Student: The target is MerR, a bacterial regulatory protein. Where does the nanobody sit on it?

Tutor: On a patch of helices and their adjoining loops. Nothing here is measured in an assay: the structures and all effects on binding are a model's predictions.

Student: The target sequence is: MPTQKSDLIPIGEVANQLGITTRTIRYYEEIGLMGCPERLSGNTRMYGRPDILRLKFILKLKELGITLKEMQELAENFDVHNQDFATITPKLLDILDSHINKVDEKIAKLSSLRKEVVEYRARIVDILKGKTQPIQ

The starting nanobody is: EVQLVESGGGLVQPGGSLTLSCAASGFTFRLFRMAWYRQAPGKKRELVAYIKRSGGASYMKSVKGRFTISRDNAKNSVYLQMNSLRAEDTAVYYCAALGMFGFAAYWGQGTLVTVSS

Folding the sequences together gives this model.
């Protein structure tokens, strides 16, 4: 049987492919989000396709603004014996809703700021028109 | 580096009891769910029990009521109390730290439990 060299790649290559550091991958391992293949040869961390897919999923959640702490809480609700992702769906929806609300608040604040800038600009233009136009 | 060191395995008669221990080091133990797996000769490795960070436990059907998993975060240790042992419980038992979605992030070397008259 092949040693799985074609199926496994070292941590440095994984980090390079995903545009992150090996320190980031090691940190995800340290906090319980990632792991190494069941068997490690020569202490070199080797990763297969399922490991890479999990890492991509973690990075996607992070891109969406989900914190590492929230990811750990999702893991707490996952039914390991039955591998049933439905058990984490309500918690994931709660987290996503919270992030949507935070984004909506930021949008509202930026919209309000934009309105203030537009109104102030209009007042400045009126002042300049009053200075540069004959008043009758 | 990360280490999980099992102890407490041995030979025991049917109906007997054993306590397995797993001492953890090299990672932040309290942040991981911990598990015991077992592998009998010629069989696939199977999840026996796991324990949440908060202490809630879950068991495979055939051991529920006979086995109890517990953890001590101050000692970085997880335990498996095995009572009413049967011949089918004969296996190498492995301690594991579980990552996101229940995959085993770290494994111990295993400790052999033999249930035989």
């Amino acid at each position: 049987m092949p040693t799985q060299k074609s199926d496994l790649i070292p941590i440095g290559e994984v980090a390079n492919q995903l545009g992150i550091t090996t320190r980031t991958i090691r940190y995800y391992e340290e906090i319980g989000l990632m792991g190494c293949p069941e068997r490690l040869s020569g202490n070199t961390r080797m990763y297969g396709r399922p490991d890479i897919l999990r890492l991509k999923f973690i990075l996607k959640l992070k891109e969406l603004g989900i914190t590492l702490k929230e990811m750990q809480e999702l893991a707490e609700n996952f039914d390991v014996h039955n591998q049933d992702f439905a058990t984490i769906t309500p918690k994931l929806l709660d987290i996503l809703d919270s992030h949507i609300n935070k984004v909506d608040e930021k949008i509202a604040k930026l919209s309000s700021l934009r309105k203030e800038v537009v109104e102030y600009r209009a007042r400045i233009v009126d002042i300049l028109k009053g200075k540069t136009q004959p008043i009758q | 580096e990360v280490q999980l060191v099992e102890s407490g395995g041995g030979l025991v008669q049917p109906g007997g009891s054993l306590t397995l221990s797993c001492a953890a080091s090299g990672f932040t133990f309290r942040l991981f769910r911990m598990a015991w797996y077992r592998q009998a000769p010629g069989k696939k490795r199977e999840l026996v029990a796991y324990i949440k960070r908060s202490g809630g436990a879950s068991y495979m059907k055939s051991v529920k009521g006979r086995f109890t998993i517990s953890r001590d975060n101050a000692k970085n240790s997880v335990y498996l109390q095995m009572n009413s042992l049967r011949a089918e419980d004969t296996a190498v038992y492995y301690c594991a730290a579980l990552g996101m979605f229940g995959f085993a992030a770290y494994w111990g070397q295993g400790t052999l439990v033999t249930v035989s008259s």

Tutor: Numbering runs sequentially along each chain, without an antibody scheme. Every change is in the binder, and each mutant is built on and compared with the baseline, the best design so far.

Student: A105 in CDR3 grazes target M34, G35 and C36. Is it correct to say that A105F outperforms the baseline?

Tutor: Incorrect; it is predicted to underperform. The mutant has no reliable modelled pose, so I can only suggest that a phenyl ring is too bulky beside that target loop.

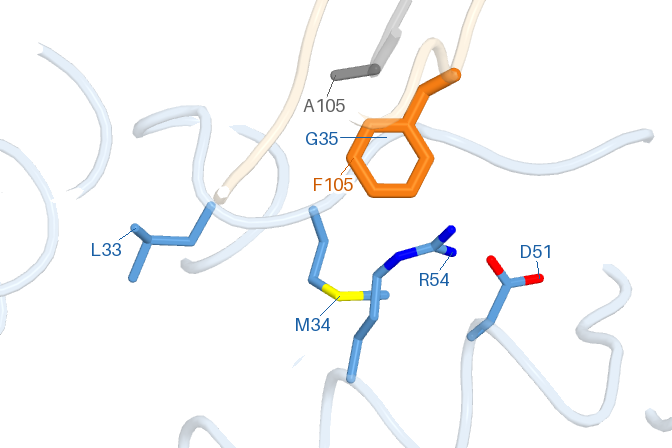
A105F near target M34, G35 and R54, with the old side chain gray, the new one orange and target residues blue. Each close-up shows one of several predicted models, with close polar atoms joined by dashes; the description keeps to bonds found in a majority of the models.

Student: T28 in CDR1 brushes target E30, and G99 in CDR3 brushes target G32. Choose one label for T28D with G99A: beneficial, detrimental or neutral.

Tutor: Beneficial, by prediction, and both enter the baseline. D28 has no stable contact, while A99 rests against target M34. The added methyl may fill a small gap and steady the loop, though the pairing prevents crediting either change alone.

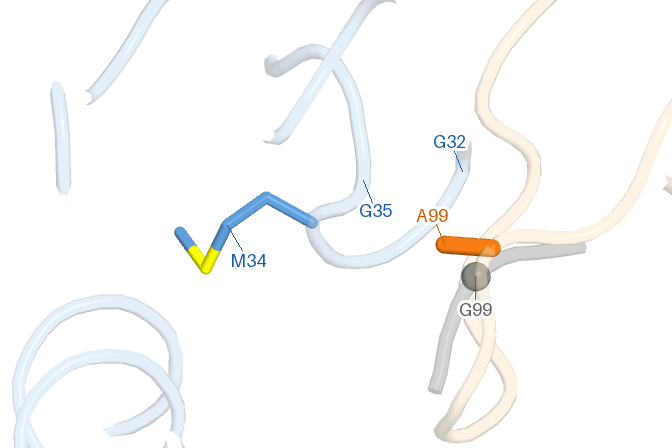
G99A beside target G32, M34 and G35.

Student: R33 in CDR1 hydrogen-bonds to the backbone of target A75 and F78. M100 in CDR3 makes a backbone hydrogen bond with target G32 and contacts L33, M71, Q72 and A75. How does R33Y with M100L fare?

Tutor: About equally in the model, so the baseline stays. Y33 hydrogen-bonds to target E76 and the A75 backbone, and L100 keeps the methionine's contacts except A75. Similar contacts plausibly give a similar result.

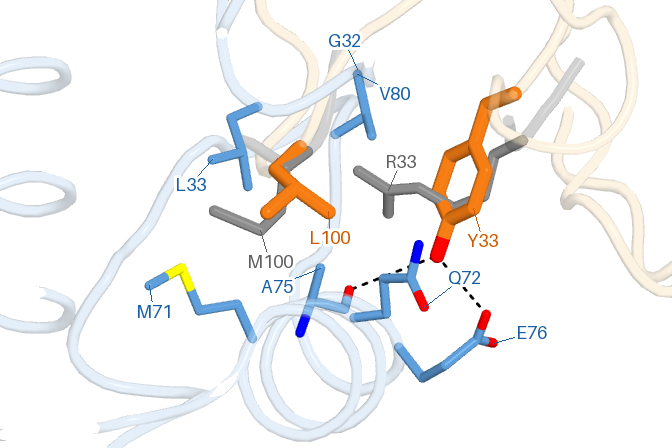
R33Y and M100L among target G32, L33, M71, A75 and E76.

Student: The backbone of G102 in CDR3 hydrogen-bonds to target Q83. Is binding diminished in the G102I mutant?

Tutor: Yes, predicted binding is greatly diminished, and no dependable pose emerges. Glycine takes little room and permits unusual backbone angles, so branched isoleucine may crowd the site or distort the loop.

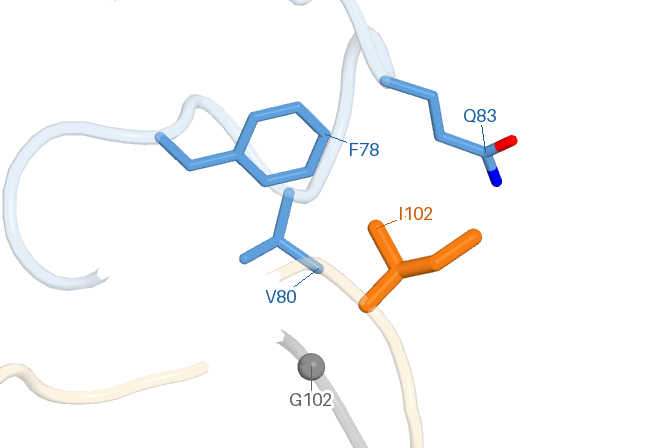
G102I near target F78, V80 and Q83.

Student: S58 in CDR2 hydrogen-bonds to target H81, and binder A99 lies against target M34. Suppose S58N and A99K go in. What happens to binding?

Tutor: Predicted binding decreases sharply, with no trustworthy placement of the binder. A long, charged lysine may not fit where alanine does, but the asparagine could also disturb the bond to H81.

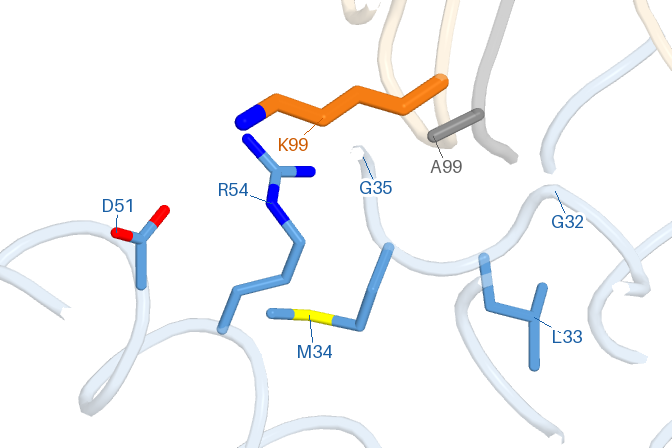
A99K near target M34, G35, D51 and R54.

Student: F101 in CDR3 contacts target F57 and F85, and its backbone hydrogen-bonds to target R54. Is it correct that F101I outperforms the baseline?

Tutor: Incorrect; it is expected to underperform by a wide margin. The model settles on no clear pose. Isoleucine is hydrophobic too, but probably cannot replace a flat ring among the target's aromatic side chains.

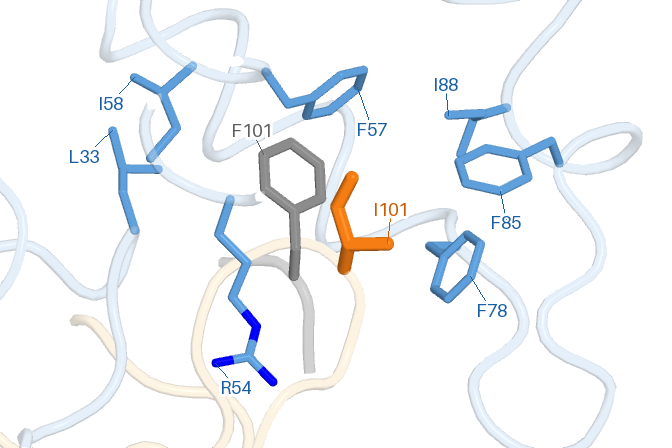
F101I among target F57, F78, F85 and I88.

Student: Binder A99 touches target M34, and binder M100 touches target L33, M71, Q72 and A75. Which label suits A99S with M100F: beneficial, detrimental or neutral?

Tutor: Neutral, as computed, so neither is kept. S99 only skims the target loop, while F100 loses Q72 but reaches target F57, L74 and F85. Gains at one position may offset losses at the other.

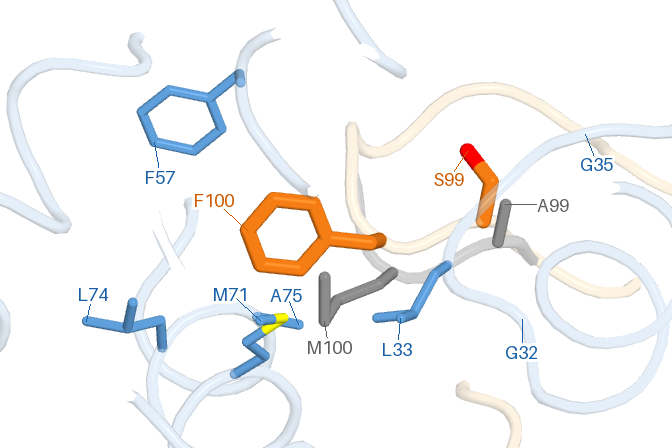
A99S and M100F near target G32, L33, F57, M71 and L74.

Student: Back to binder F101, against target F57 and F85. How does F101M fare?

Tutor: Far worse in the prediction, without a credible pose. Flexible methionine fails as branched isoleucine does, which suggests that this pocket needs the ring's shape as well as its hydrophobicity.

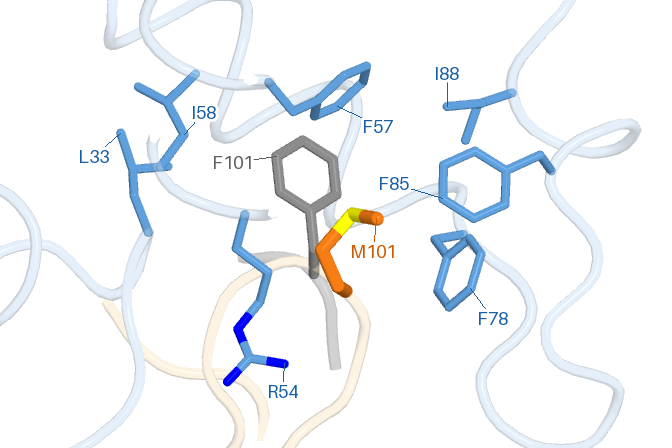
F101M among target F57, F78, F85 and I88.

Student: F103 in CDR3 leans on target R54. Is binding diminished by F103D?

Tutor: No; predicted binding is enhanced, and F103D joins the baseline. D103 forms a salt bridge with R54. A carboxylate likely suits that positive side chain better than a hydrophobic ring does, even though binder R53 loses its salt bridge to target E76.

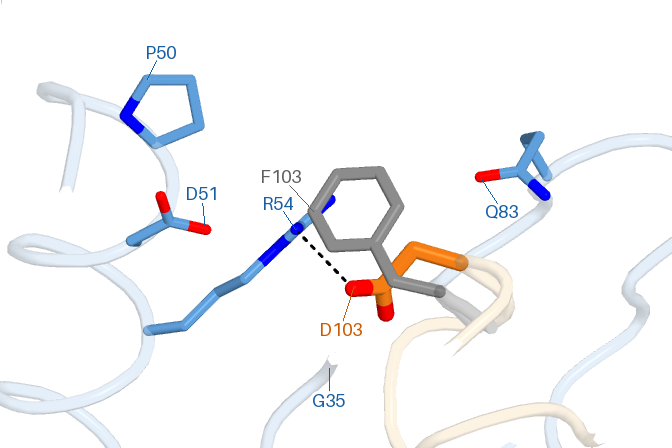
F103D near target G35, D51 and R54.

Student: In CDR2, Y50 lies against target V80 and H81 and hydrogen-bonds to the backbone of F78 and V80. Binder K52 contacts target E76 and bonds to its backbone. What happens with Y50R and K52R?

Tutor: Modelled binding decreases steeply. R50 makes a salt bridge with target D79, and R52 a hydrogen bond with target N77. However, both position 50 and binder framework residue L47 lose their packing against V80 and H81. The new polar contacts apparently cannot make up for that, though the two changes are not separated.

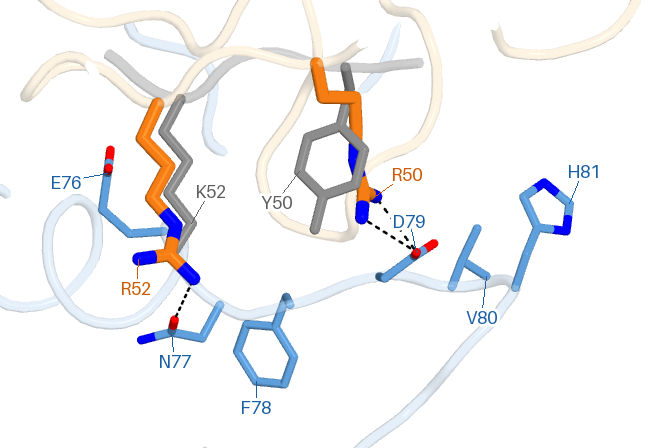
Y50R and K52R near target E76, N77, D79, V80 and H81.

Student: Binder A99 still meets target M34, and binder M100 now meets target L33, M71, L74 and A75. Is it correct that A99N with M100F beats the baseline?

Tutor: Incorrect; it is predicted to underperform. N99 touches target M34 and G35, and F100 adds target F57 and F85. The extra contacts do not explain the decline; crowding is one possibility.

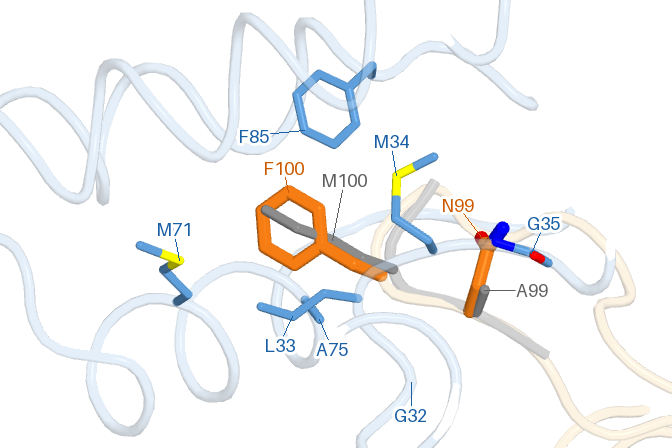
A99N and M100F near target L33, M34, G35, M71 and F85.

Student: Binder R33 touches target A75 and bonds to its backbone, while binder F101 sits against target R54, F57, I58 and F85. Choose a label for R33Y with F101Y.

Tutor: Detrimental, in the model. Y33 bonds to the backbone of target A75 and E76 and touches V80. Y101 gives up target I58 for A75 and F78. Burying a hydroxyl in that hydrophobic pocket may be costly, but binder R53 and S54 also lose backbone bonds to E76, and either change could be responsible.

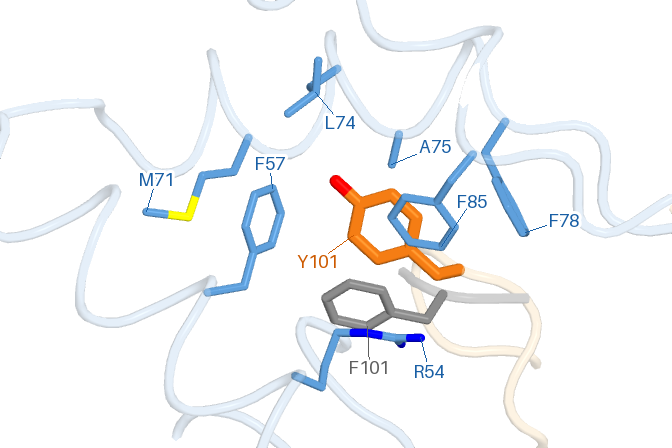
F101Y among target R54, F57, A75, F78 and F85.

Student: Y59 in CDR2 bonds through its backbone to target H81, and binder G102 lightly touches target F78, V80 and Q83. How does Y59H with G102S fare?

Tutor: It is predicted to fare worse. H59 keeps only a faint contact with H81, and S102 brushes target G35 and R54 instead. Alongside G102I, this hints that the loop prefers glycine, although the lost bond at 59 may matter too.

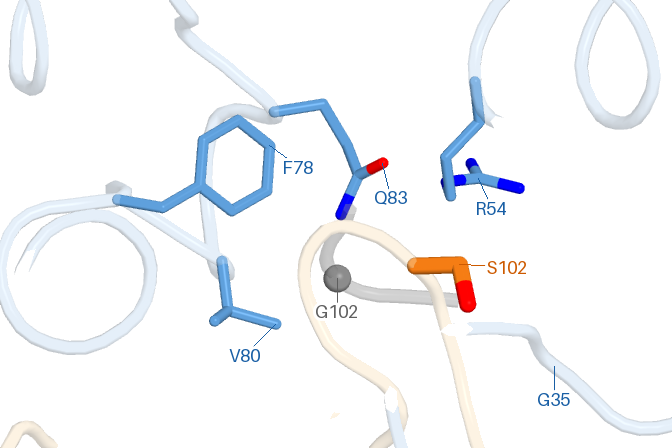
G102S near target G35, R54, F78, V80 and Q83.

Student: Binder L31 in CDR1 rests on the target's I31. Is binding diminished by L31I?

Tutor: No, computed binding is about the same, and the baseline keeps leucine. The new isoleucine touches the same target residue, so this spot seems to accept either aliphatic shape.

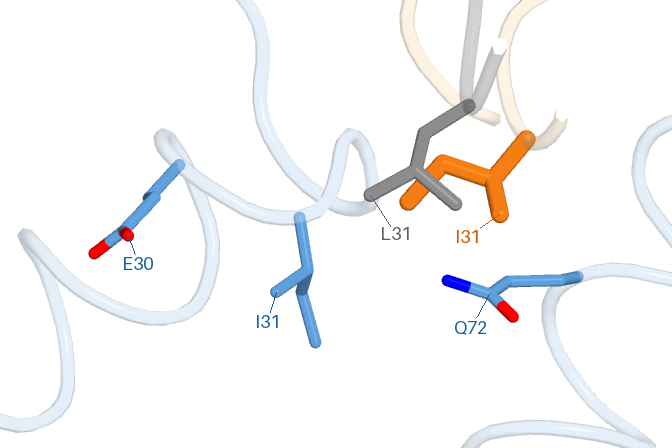
Binder L31I near target E30, I31 and Q72.

Student: Binder Y50 covers target V80 and H81 and bonds to that loop's backbone. If Y50G is introduced, what happens to binding?

Tutor: Predicted binding decreases. G50 makes no lasting contact with the target. This single change supports the idea that the tyrosine contributes, probably through both its ring and its hydroxyl.

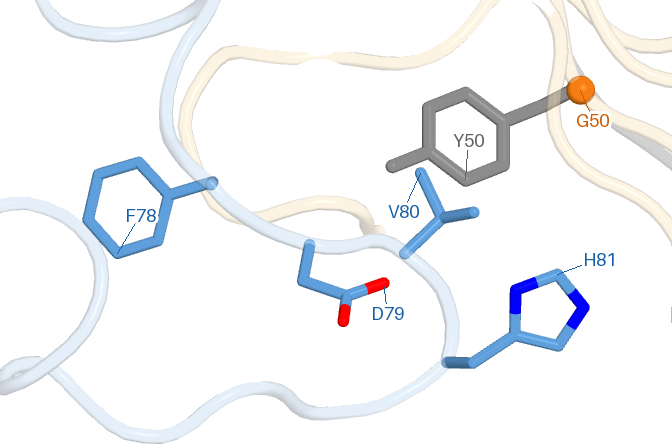
Y50G beside target F78, D79, V80 and H81.

Student: Take binder A99 again, against target M34. Is it correct that A99M alone outperforms the baseline?

Tutor: Incorrect; the model has it underperforming. M99 reaches target G35 and R54 as well as M34, but binder S54 loses its bonds to target E76, and binder M100 loses target L74. The longer side chain may nudge the binder out of its fit.

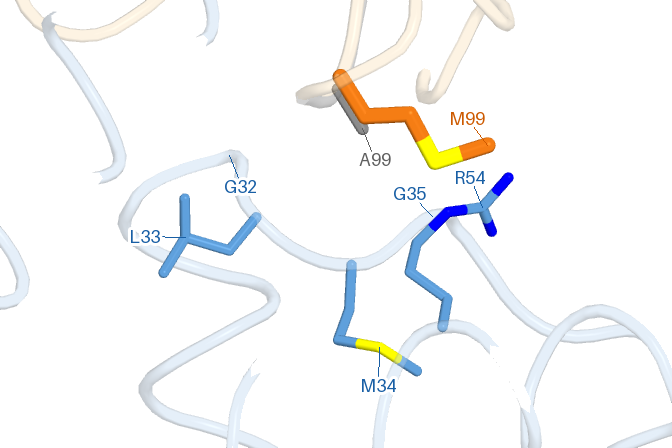
A99M near target M34, G35 and R54.

Student: With binder A99 on target M34, and binder M100 on target L33, M71, L74 and A75, which label fits A99G with M100F?

Tutor: Detrimental, by prediction. G99 loses M34 and merely grazes target G32, while F100 again adds target F57 and F85. Losing the methyl is a plausible cause, but M100F never appears alone, so its share is unknown.

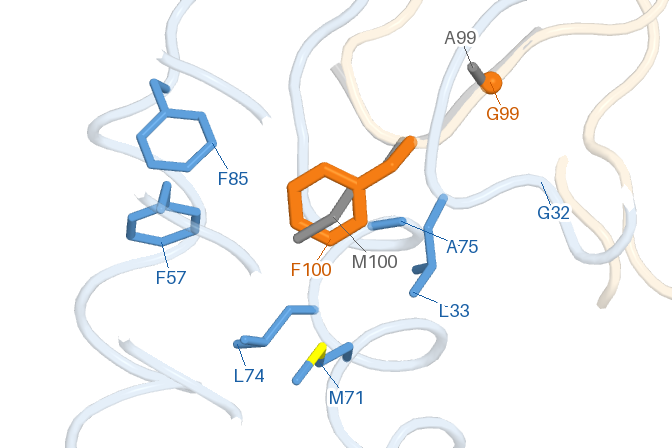
A99G and M100F near target G32, L33, F57, M71 and F85.

Student: Binder R33 lies against target A75 and hydrogen-bonds to its backbone. Briefly, how does R33I fare?

Tutor: It fares better in the prediction and becomes the baseline. I33 itself only brushes target V80, so its own contacts hardly explain the gain. Binder K52, however, gains hydrogen bonds to the backbone of target A75 and F78. Removing a long, positive neighbour may let that lysine settle there.

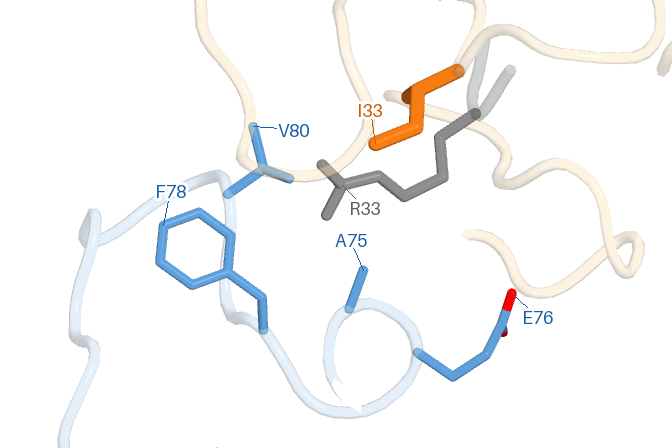
R33I near target A75, E76, F78 and V80.

Student: Which design is best overall?

Tutor: The one carrying T28D, R33I, G99A and F103D. It is predicted to bind far better than the start, with moderate confidence in its modelled interface. Its sequence is: EVQLVESGGGLVQPGGSLTLSCAASGFDFRLFIMAWYRQAPGKKRELVAYIKRSGGASYMKSVKGRFTISRDNAKNSVYLQMNSLRAEDTAVYYCAALAMFGDAAYWGQGTLVTVSS

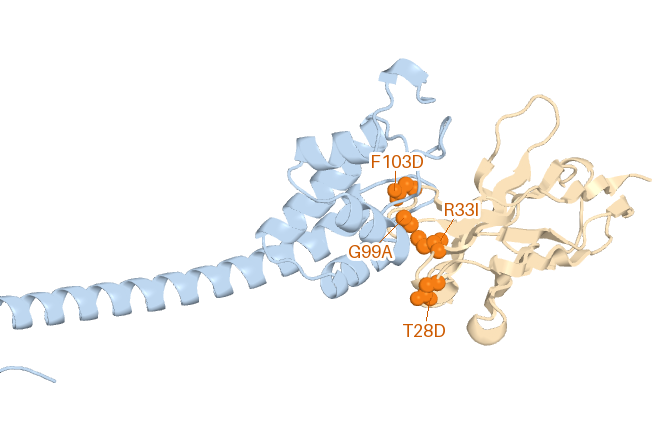
The whole final complex, with the target pale blue, the binder pale orange and side chains that differ from the start as orange spheres.

Student: So what does this target want from a binder?

Tutor: The predictions favor a hydrophobic centre supplied by CDR3. Phenylalanine at 101 fits among target F57, F78 and F85, and methionine at 100 lies against target L33 and M71 while its backbone bonds to G32. Position 100 seems more tolerant, since leucine and phenylalanine each appear in a neutral pair. Around that centre, they favor alanine at 99 against target M34, glycine at 102, alanine at 105, and aspartate at 103 facing target R54.

In CDR2, they favor tyrosine at 50, joining framework L47 against target V80 and H81. Isoleucine is preferred over arginine at binder position 33, perhaps because it frees K52 to bond to the target backbone.

They disfavor removing the rings at 50 or 101 and adding bulk at 99, 102 or 105. Extra contacts alone are a poor guide, because several mutants with side chains that touch more of the target are predicted to bind less well.